# Tuning a nanobody against a nuclear transport factor 2 family protein

The surface this nanobody covered in the models was a helical patch near the target's N-terminus, together with the loops around it and a neighboring strand. The target was a nuclear transport factor 2 family protein from Cohaesibacter, possibly just one domain of it. All structures and binding outcomes here came from computation, and none was measured.

Target sequence: MTNTVPIAVLRYFAARSPQAVVNCFSDDGTAMDEGNMYHGKAEILQWREAASKIQFEEEILSSRQDGSQTIVSCRLTGDFKGSPVNLDFCFELDGDQVSRLEIA

Starting nanobody: QVQLQESGGGLVQAGGSLRLSCAASGRTIDFTATGWFRQAPGTEREFVAAIDWPPQKPYYADSVKGRFTISIDKAKNTVYLQMNSLKPEDTAVYYCAAFMEEDDGDYLLYWGQGTQVTVSS

Folding the sequences together gives this model.
């Protein structure tokens, strides 16, 4: 399924609240953003609560499979230095949950 | 609870067009996103298109980009899929999906029952 987007990835982008984002991850899941690693649901919640203080929008530009990863290219626009910016969201999945997310 | 009902499927010749509708009903309609998926016999259900609520730029599977258009009518709680330049490989059962977030961050995914689209050559 080289050109399909897994439901777990769409769920991540559909989530609005920090807790809804956390609920997309497995219990031992990780997120990496701006060079910082957040391990487990408590740290991921802290990350998303901090991110929620900044108003931004994510526009999905494209998606692809690269080995075991789903890579979604997004344009982020918002109240932050460097807006707009294009970033890749690299997802690894464990069933219907995200086990690893790297944003670069 | 929320219920989704698709309509607009049918038989069409290659090159033709169909418009699918998905009407949502229930106590509270507060989707964060809606979309369309499809499944042909012997295959996994695959993504077709999605759009945020409120609408932002929609996203499409590569196989339908340029031919299909997703849109919403918030007043009617309805999501549409305009399918143009249909091909036999578009033959599938099309499912409406809706994503909803509860107050505690719980995720809810609703599926319609599906509507058959058959494209003959």
């Amino acid at each position: 399924m080289t050109n399909t987007v897994p439901i777990a990835v769409l769920r991540y982008f559909a989530a609005r609240s920090p807790q809804a984002v956390v609920n997309c991850f497995s219990d031992d899941g990780t997120a990496m953003d701006e060079g910082n690693m957040y391990h487990g649901k408590a740290e991921i919640l802290q990350w998303r609560e901090a991110a929620s203080k900044i108003q931004f929008e994510e526009e999905i530009l494209s998606s692809r499979q690269d080995g075991s990863q789903t890579i979604v290219s997004c344009r982020l626009t918002g109240d932050f230095k460097g807006s707009p910016v294009n970033l890749d969201f690299c997802f690894e999945l464990d069933g219907d949950q995200v086990s690893r997310l790297e944003i670069a | 609870q929320v219920q989704l009902q698709e309509s607009g499927g049918g038989l069409v010749q290659a090159g033709g067009s169909l418009r699918l509708s998905c009407a949502a009903s229930g106590r509270t309609i507060d989707f964060t996103a809606t979309g369309w998926f499809r499944q042909a016999p012997g295959t996994e259900r695959e993504f077709v298109a999605a759009i945020d609520w409120p609408p932002q730029k929609p996203y499409y599977a590569d196989s339908v980009k340029g031919r299909f258009t997703i849109s919403i009518d918030k007043a009617k709680n309805t999501v549409y899929l305009q399918m143009n330049s249909l091909k036999p490989e578009d033959t599938a059962v099309y499912y409406c999906a809706a994503f909803m977030e509860e107050d505690d961050g719980d995720y809810l995914l609703y599926w319609g029952q599906g509507t058959q689209v058959t494209v003959s050559s």

Numbering runs sequentially along each chain rather than following an antibody scheme. Mutations are always in the nanobody, and target residues are marked as such. Each variant was built on and compared with the template, meaning the best design up to that point.

## 1. K57Y, Y59T, F99S, G105A

In CDR2, K57 formed a salt bridge with target E59, while Y59 lay against target V5, I60 and S62 and hydrogen-bonded to target S63. In CDR3, F99 covered target I7, L10, R11 and A14, and the G105 backbone hydrogen-bonded to target N23.

Predicted binding was greatly reduced. No reliable complex emerged, and the blame could not be assigned to any one mutation.

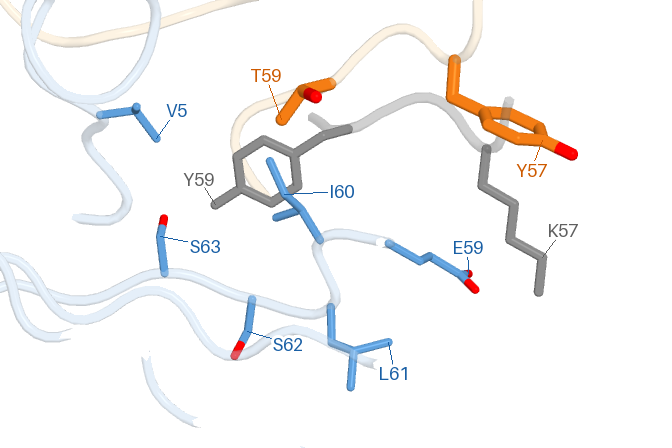
Y59T and K57Y beside target V5 and E59 through S63, with old side chains gray, new ones orange and target residues blue. Only one of the repeated predictions is pictured each time, with dashes for its possible hydrogen bonds; the description keeps to bonds found in a majority of the models.

## 2. F99H

This mutation alone replaced the phenyl ring resting on target I7, L10, R11 and A14. It was expected to hurt badly, and the model could not place the nanobody with confidence. Histidine kept a flat ring, but was probably too polar for this largely hydrophobic patch.

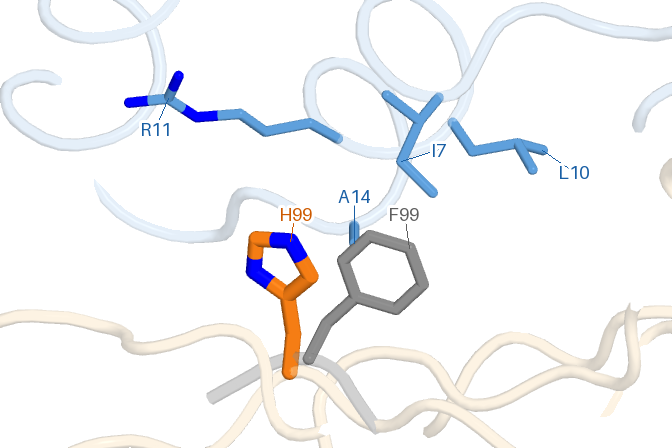
F99H laid onto the earlier design's pose, with target I7, L10, R11 and A14.

## 3. A33T, F99I, E101T, L109I

A33 in CDR1 only grazed target A14. In CDR3, F99 sat on the helix and L109 touched target I7, while E101 hydrogen-bonded to target R16 and S17 and lay against target A20.

Predicted binding fell steeply. With no trustworthy pose, the individual effects could not be separated.

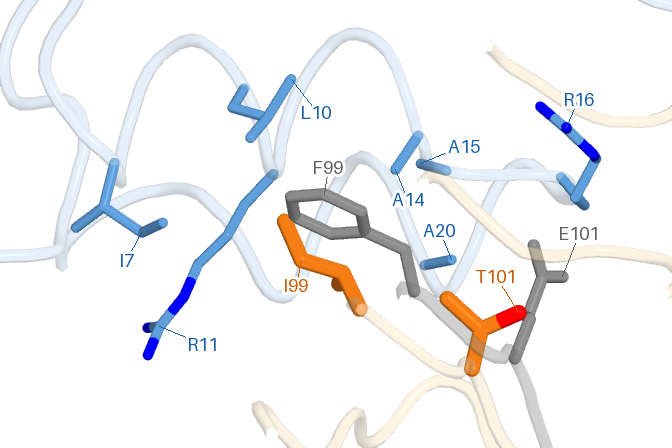
F99I and E101T near target I7, L10, R11, A14, A15, R16 and A20.

## 4. Y107I

Y107 in CDR3 leaned only on target R11. Swapping it for isoleucine improved predicted binding, and this variant became the template.

I107 kept that contact and also reached target A15 and A20, although Y59 lost target V5 and F99 lost target I7. A compact, branched hydrocarbon probably fitted against the small alanines better than tyrosine had.

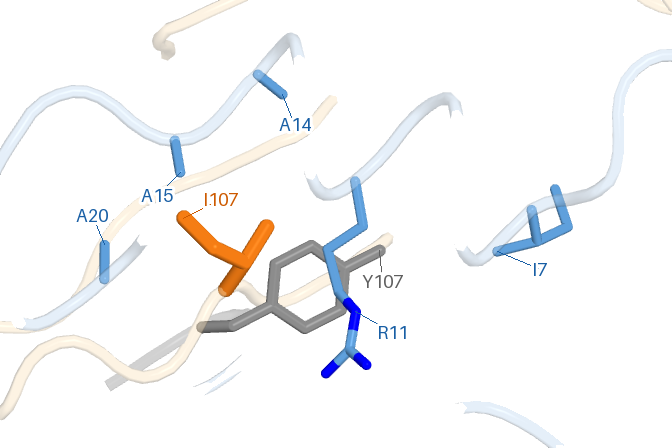
Y107I among target I7, R11, A14, A15 and A20.

## 5. W53E, Y59W, E101Y, L109F

W53 in CDR2 brushed target R16, Y59 lay along the strand, E101 held the target's R16–S17 loop, and L109 met target I7.

The combination was expected to hurt severely, and it gave no dependable pose. Three larger aromatic side chains may have crowded the interface, but that remained a guess.

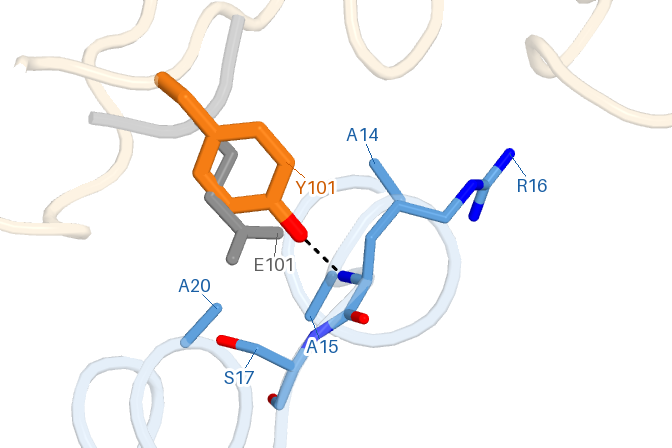
E101Y beside target A14, A15, R16, S17 and A20.

## 6. T32G, Q56G, K57S, L109D

T32 in CDR1 hydrogen-bonded to target A14 and R16, and Q56 in CDR2 was just within reach of target E57. K57 paired with target E59, and L109 touched target I7.

Predicted binding was reduced. G32 barely met the target, G56 had no stable contact, and S57 touched target E59 without a salt bridge. D109 gained a salt bridge to target R11, while F99 traded target R11 and A14 for I7, and I107 left target A20. The scattered losses probably outweighed the gains.

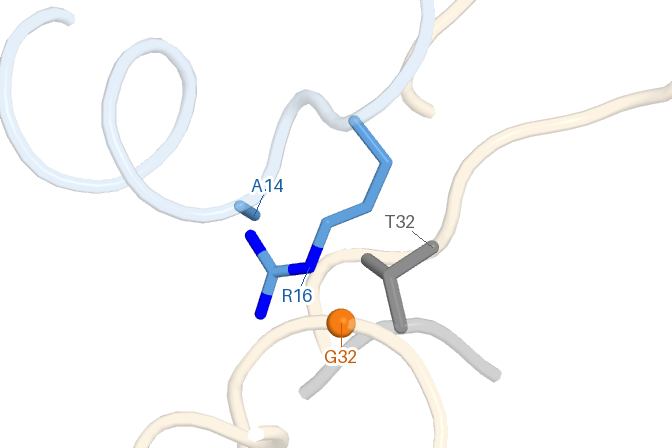
T32G next to target A14 and R16.

## 7. L109D

Here the leucine against target I7 was the only residue changed. Aspartate was expected to hurt.

D109 again paired with target R11, but the I7 contact went and F99 slipped off target L10. An exposed salt bridge often gains little over contact with water, and this one apparently did not repay the lost hydrophobic packing.

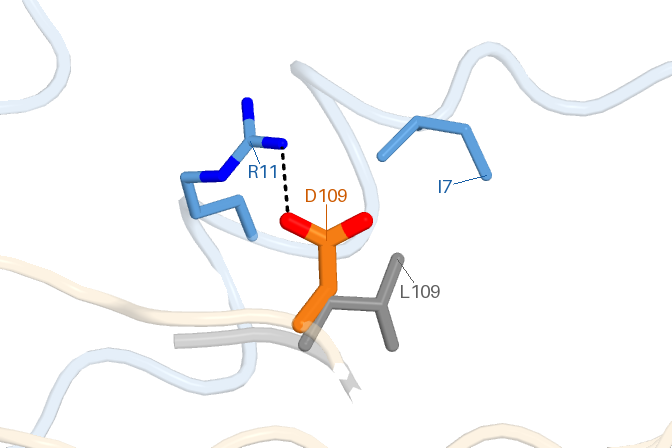
L109D with target I7 and R11.

## 8. F99I

In this template, F99 rested on target L10, R11 and A14. With isoleucine there, predicted binding dropped sharply.

I99 touched the same residues, and T32 and Y59 even gained packing against target A14 and V5, respectively. The contacts did not explain the result, though a flat ring may have suited the helix better than a branched chain.

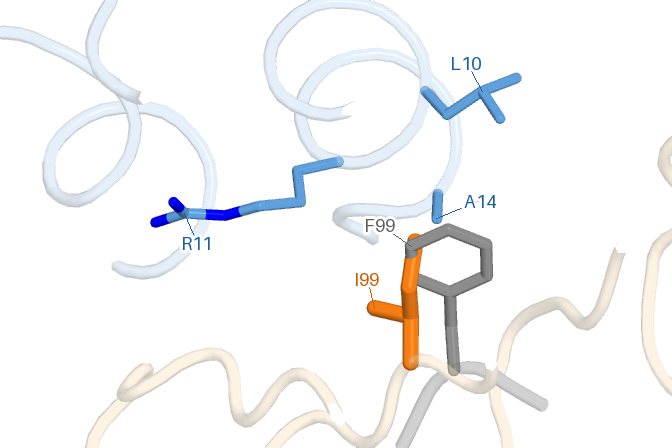
F99I against target L10, R11 and A14.

## 9. Q56R, K57H, E102D, L109V

Q56 hardly reached target E57, K57 was salt-bridged to target E59, E102 in CDR3 had no lasting contact, and L109 lay on target I7.

Together these mutations were expected to help, and all four were carried into the new template. R56 packed against target E57 and formed a salt bridge with it, while H57 stayed on target E59 without one. V109 met target R11, and D102 remained clear of the target. Elsewhere, Y59 added target L61, F99 regained target I7, and I107 added target A14. The new charge pair and broader packing were both plausible contributors, but no mutation was tested alone.

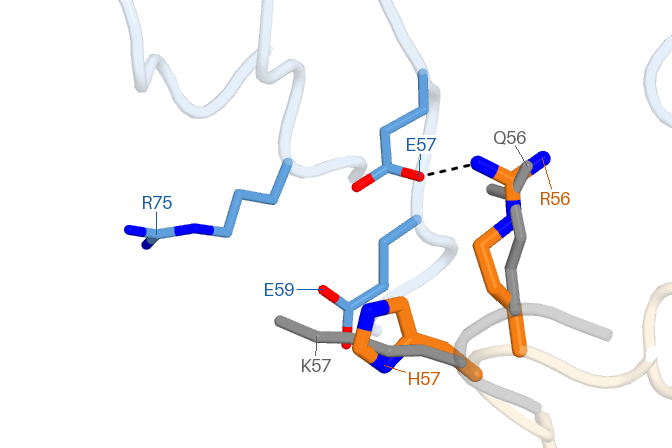
K57H and Q56R near target E57, E59 and R75.

## 10. R56K, Y59Q, E101S, D106Y

R56 paired with target E57, and Y59 ran along target I60 through S63. E101 bonded to the target's R16–S17 loop, and D106 in CDR3 hydrogen-bonded to target N23.

Predicted binding was strongly reduced. K56 and S101 held no stable contacts, Q59 kept only target I60, and Y106 touched target N23 without the hydrogen bond. F37 also lost target I7, and F99 lost target R11. Loosening several anchors at once was the likely cause.

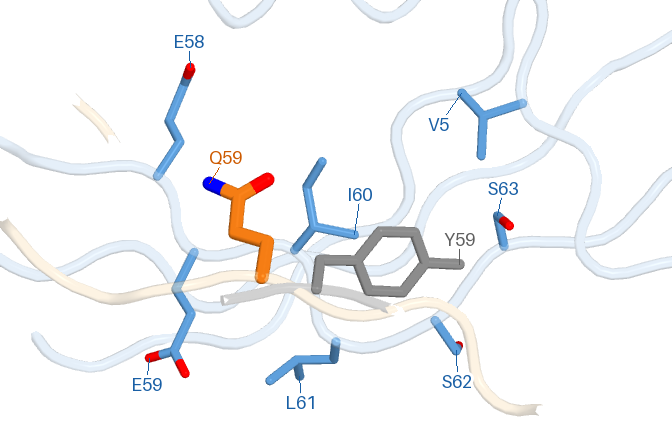
Y59Q beside target V5 and E58 through S63.

## 11. T32R, D52V, Y59R, F99I

T32 bonded to target A14 and R16, and D52 in CDR2 formed a salt bridge with that same arginine. Y59 covered the strand and F99 the helix.

This set was expected to hurt a great deal. R32 brought a positive charge close to target R16, while V52 gave up the salt bridge and touched target F13. R59 paired with target E59 and bonded to the target I60 backbone, but left target L61 through S63, and I99 missed target I7. Repulsion probably contributed, although F99I had already been costly alone on the previous template.

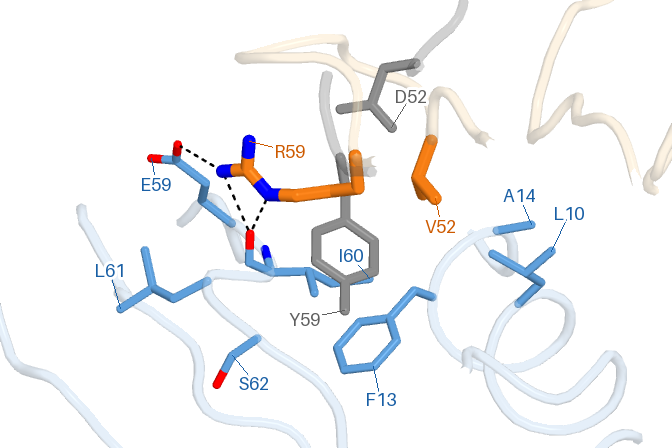
Y59R and D52V with target L10, F13, A14 and E59 through S62.

## 12. E101K

E101 hydrogen-bonded to the backbone of target R16 and S17, made a further bond to S17, and touched target A20. Reversing its charge greatly reduced predicted binding and left no credible pose. Lysine's side chain cannot accept hydrogen bonds, and nearby target R16 may also have repelled it.

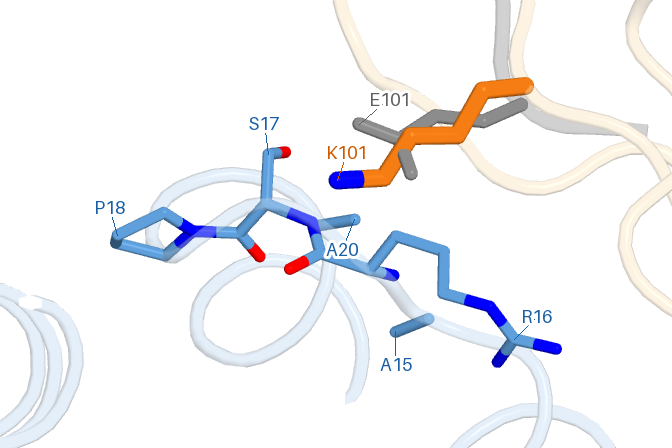
E101K laid onto the earlier design's pose, with target A15, R16, S17, P18 and A20.

## 13. V109D

V109 rested against target R11. Predicted binding was reduced when aspartate took its place.

D109 formed a salt bridge with that arginine, and I107 lost target A14. As in variant 7, a charge here seemed to unsettle the neighboring hydrophobic contacts.

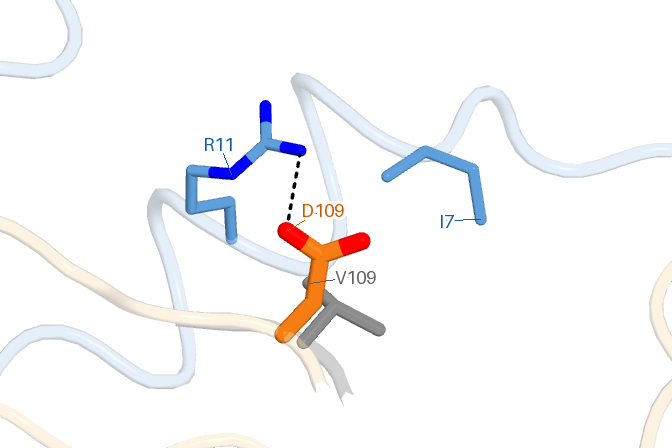
V109D with target I7 and R11.

## 14. E101Y

Tyrosine alone replaced the glutamate bonded to target R16 and S17. The swap was expected to hurt considerably.

Y101 kept the bonds to the target backbone and the contact with target A20, but lost the additional bond to target S17. The D104 backbone also let go of target N23, and I107 left target A20. The bulky, neutral ring probably displaced nearby parts of CDR3.

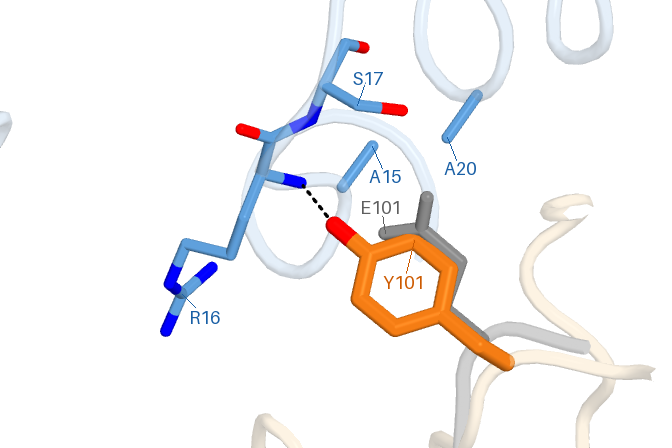
E101Y beside target A15, R16, S17 and A20.

## 15. F99D

F99 spanned target I7, L10, R11 and A14. Aspartate brought a large reduction in predicted binding, with no convincing complex. Even with target R11 nearby, burying a carboxylate on this patch was probably too costly.

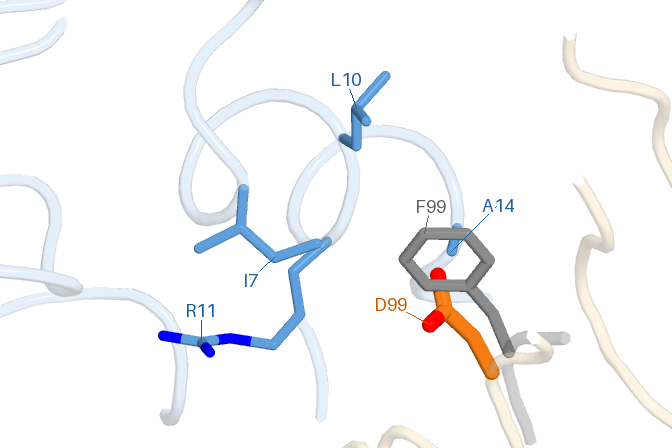
F99D with target I7, L10, R11 and A14.

## 16. F99S

The same ring on the target helix was exchanged for serine. This was expected to hurt, though by a smaller margin than the other single mutations at this position.

S99 only skimmed target A14, and Y59 lost target L61. Lost packing could account for the decline, but the contacts did not explain why serine was tolerated better than isoleucine had been on an earlier template.

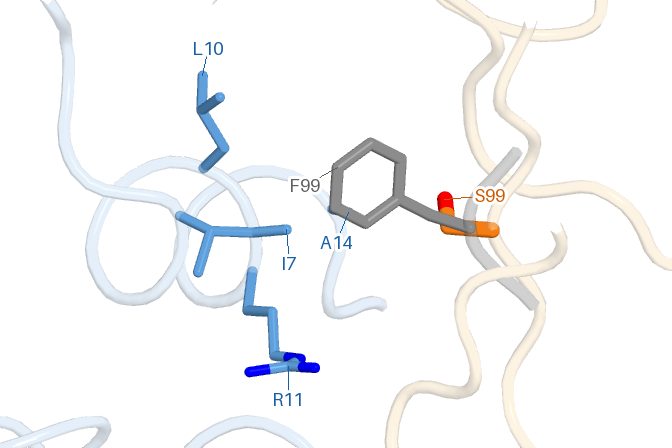
F99S with target I7, L10, R11 and A14.

## 17. H57K, Y59H, G105V, I107S

H57 touched target E59, Y59 followed the strand, and the G105 backbone bonded to target N23. I107 nestled against target R11, A14, A15 and A20.

Predicted binding was much reduced, and the pose was too uncertain to interpret. Lost packing at 59 and 107, or a stiffer loop without glycine, could each have contributed.

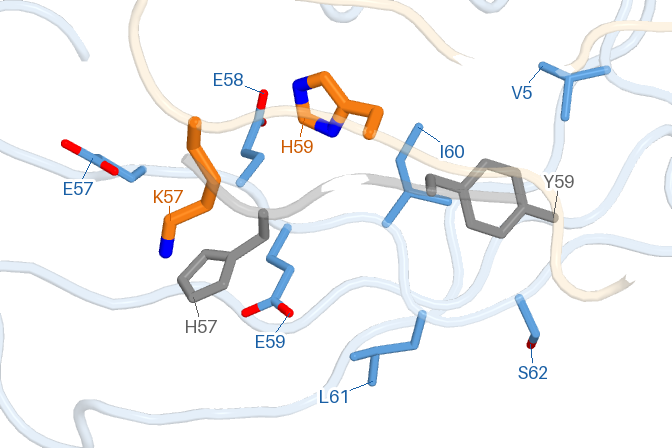
Y59H and H57K near target V5 and E57 through S62.

## 18. E101F

Phenylalanine replaced the glutamate holding target R16 and S17. It was expected to hurt heavily, and no reliable pose was found. Like lysine and tyrosine, it lacked the carboxylate that seemed to suit this loop.

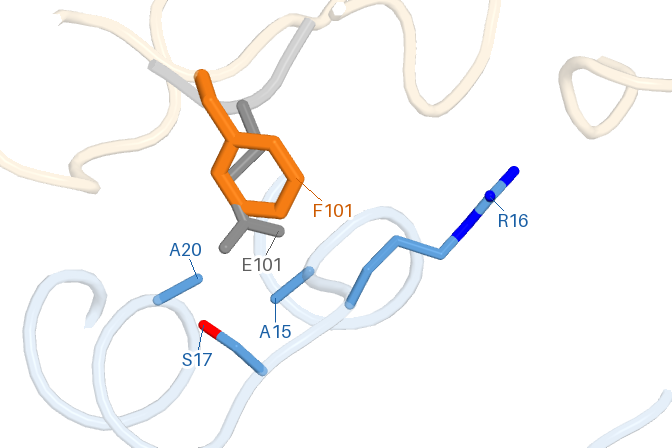
E101F beside target A15, R16, S17 and A20.

## What this target wants from a binder

The best design was variant 9, carrying Q56R, K57H, E102D, Y107I and L109V. Its predicted binding was greatly improved over the start, and its interface was modelled with confidence.

Final nanobody: QVQLQESGGGLVQAGGSLRLSCAASGRTIDFTATGWFRQAPGTEREFVAAIDWPPRHPYYADSVKGRFTISIDKAKNTVYLQMNSLKPEDTAVYYCAAFMEDDDGDILVYWGQGTQVTVSS

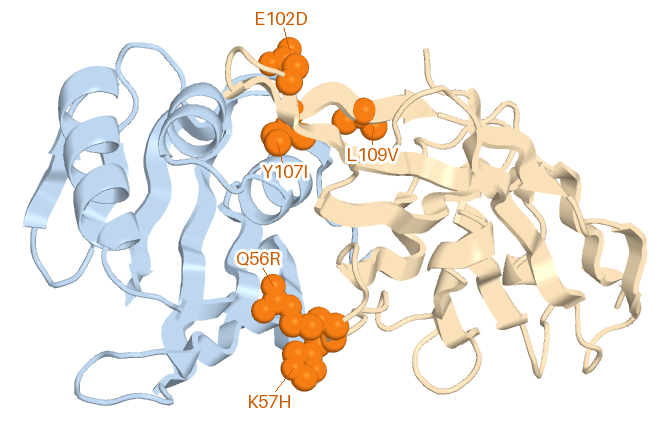
The whole final complex, with the target pale blue, the nanobody pale orange and side chains that differ from the start as orange spheres.

The predictions favored hydrophobic cover for the target's helical patch: phenylalanine at 99, isoleucine at 107, and a nonpolar residue such as valine or leucine at 109. Framework residues F37, F47 and W111 also packed there, but were never varied.

Around that core, the predictions favored glutamate at 101 for the target's R16–S17 loop. T32 and D52 also engaged target R16, the CDR3 stretch from D104 to D106 bonded to target N23, and framework D62 bonded to target N3. Along the strand, the best model used Y59 against target I60 through S63, R56 against target E57, and H57 against target E59. These supporting positions were changed only in combination or not at all, so their requirements were less certain.

The predictions argued against replacing F99 or E101, against aspartate at 109 despite its salt bridge, and probably against positive charge near target R16.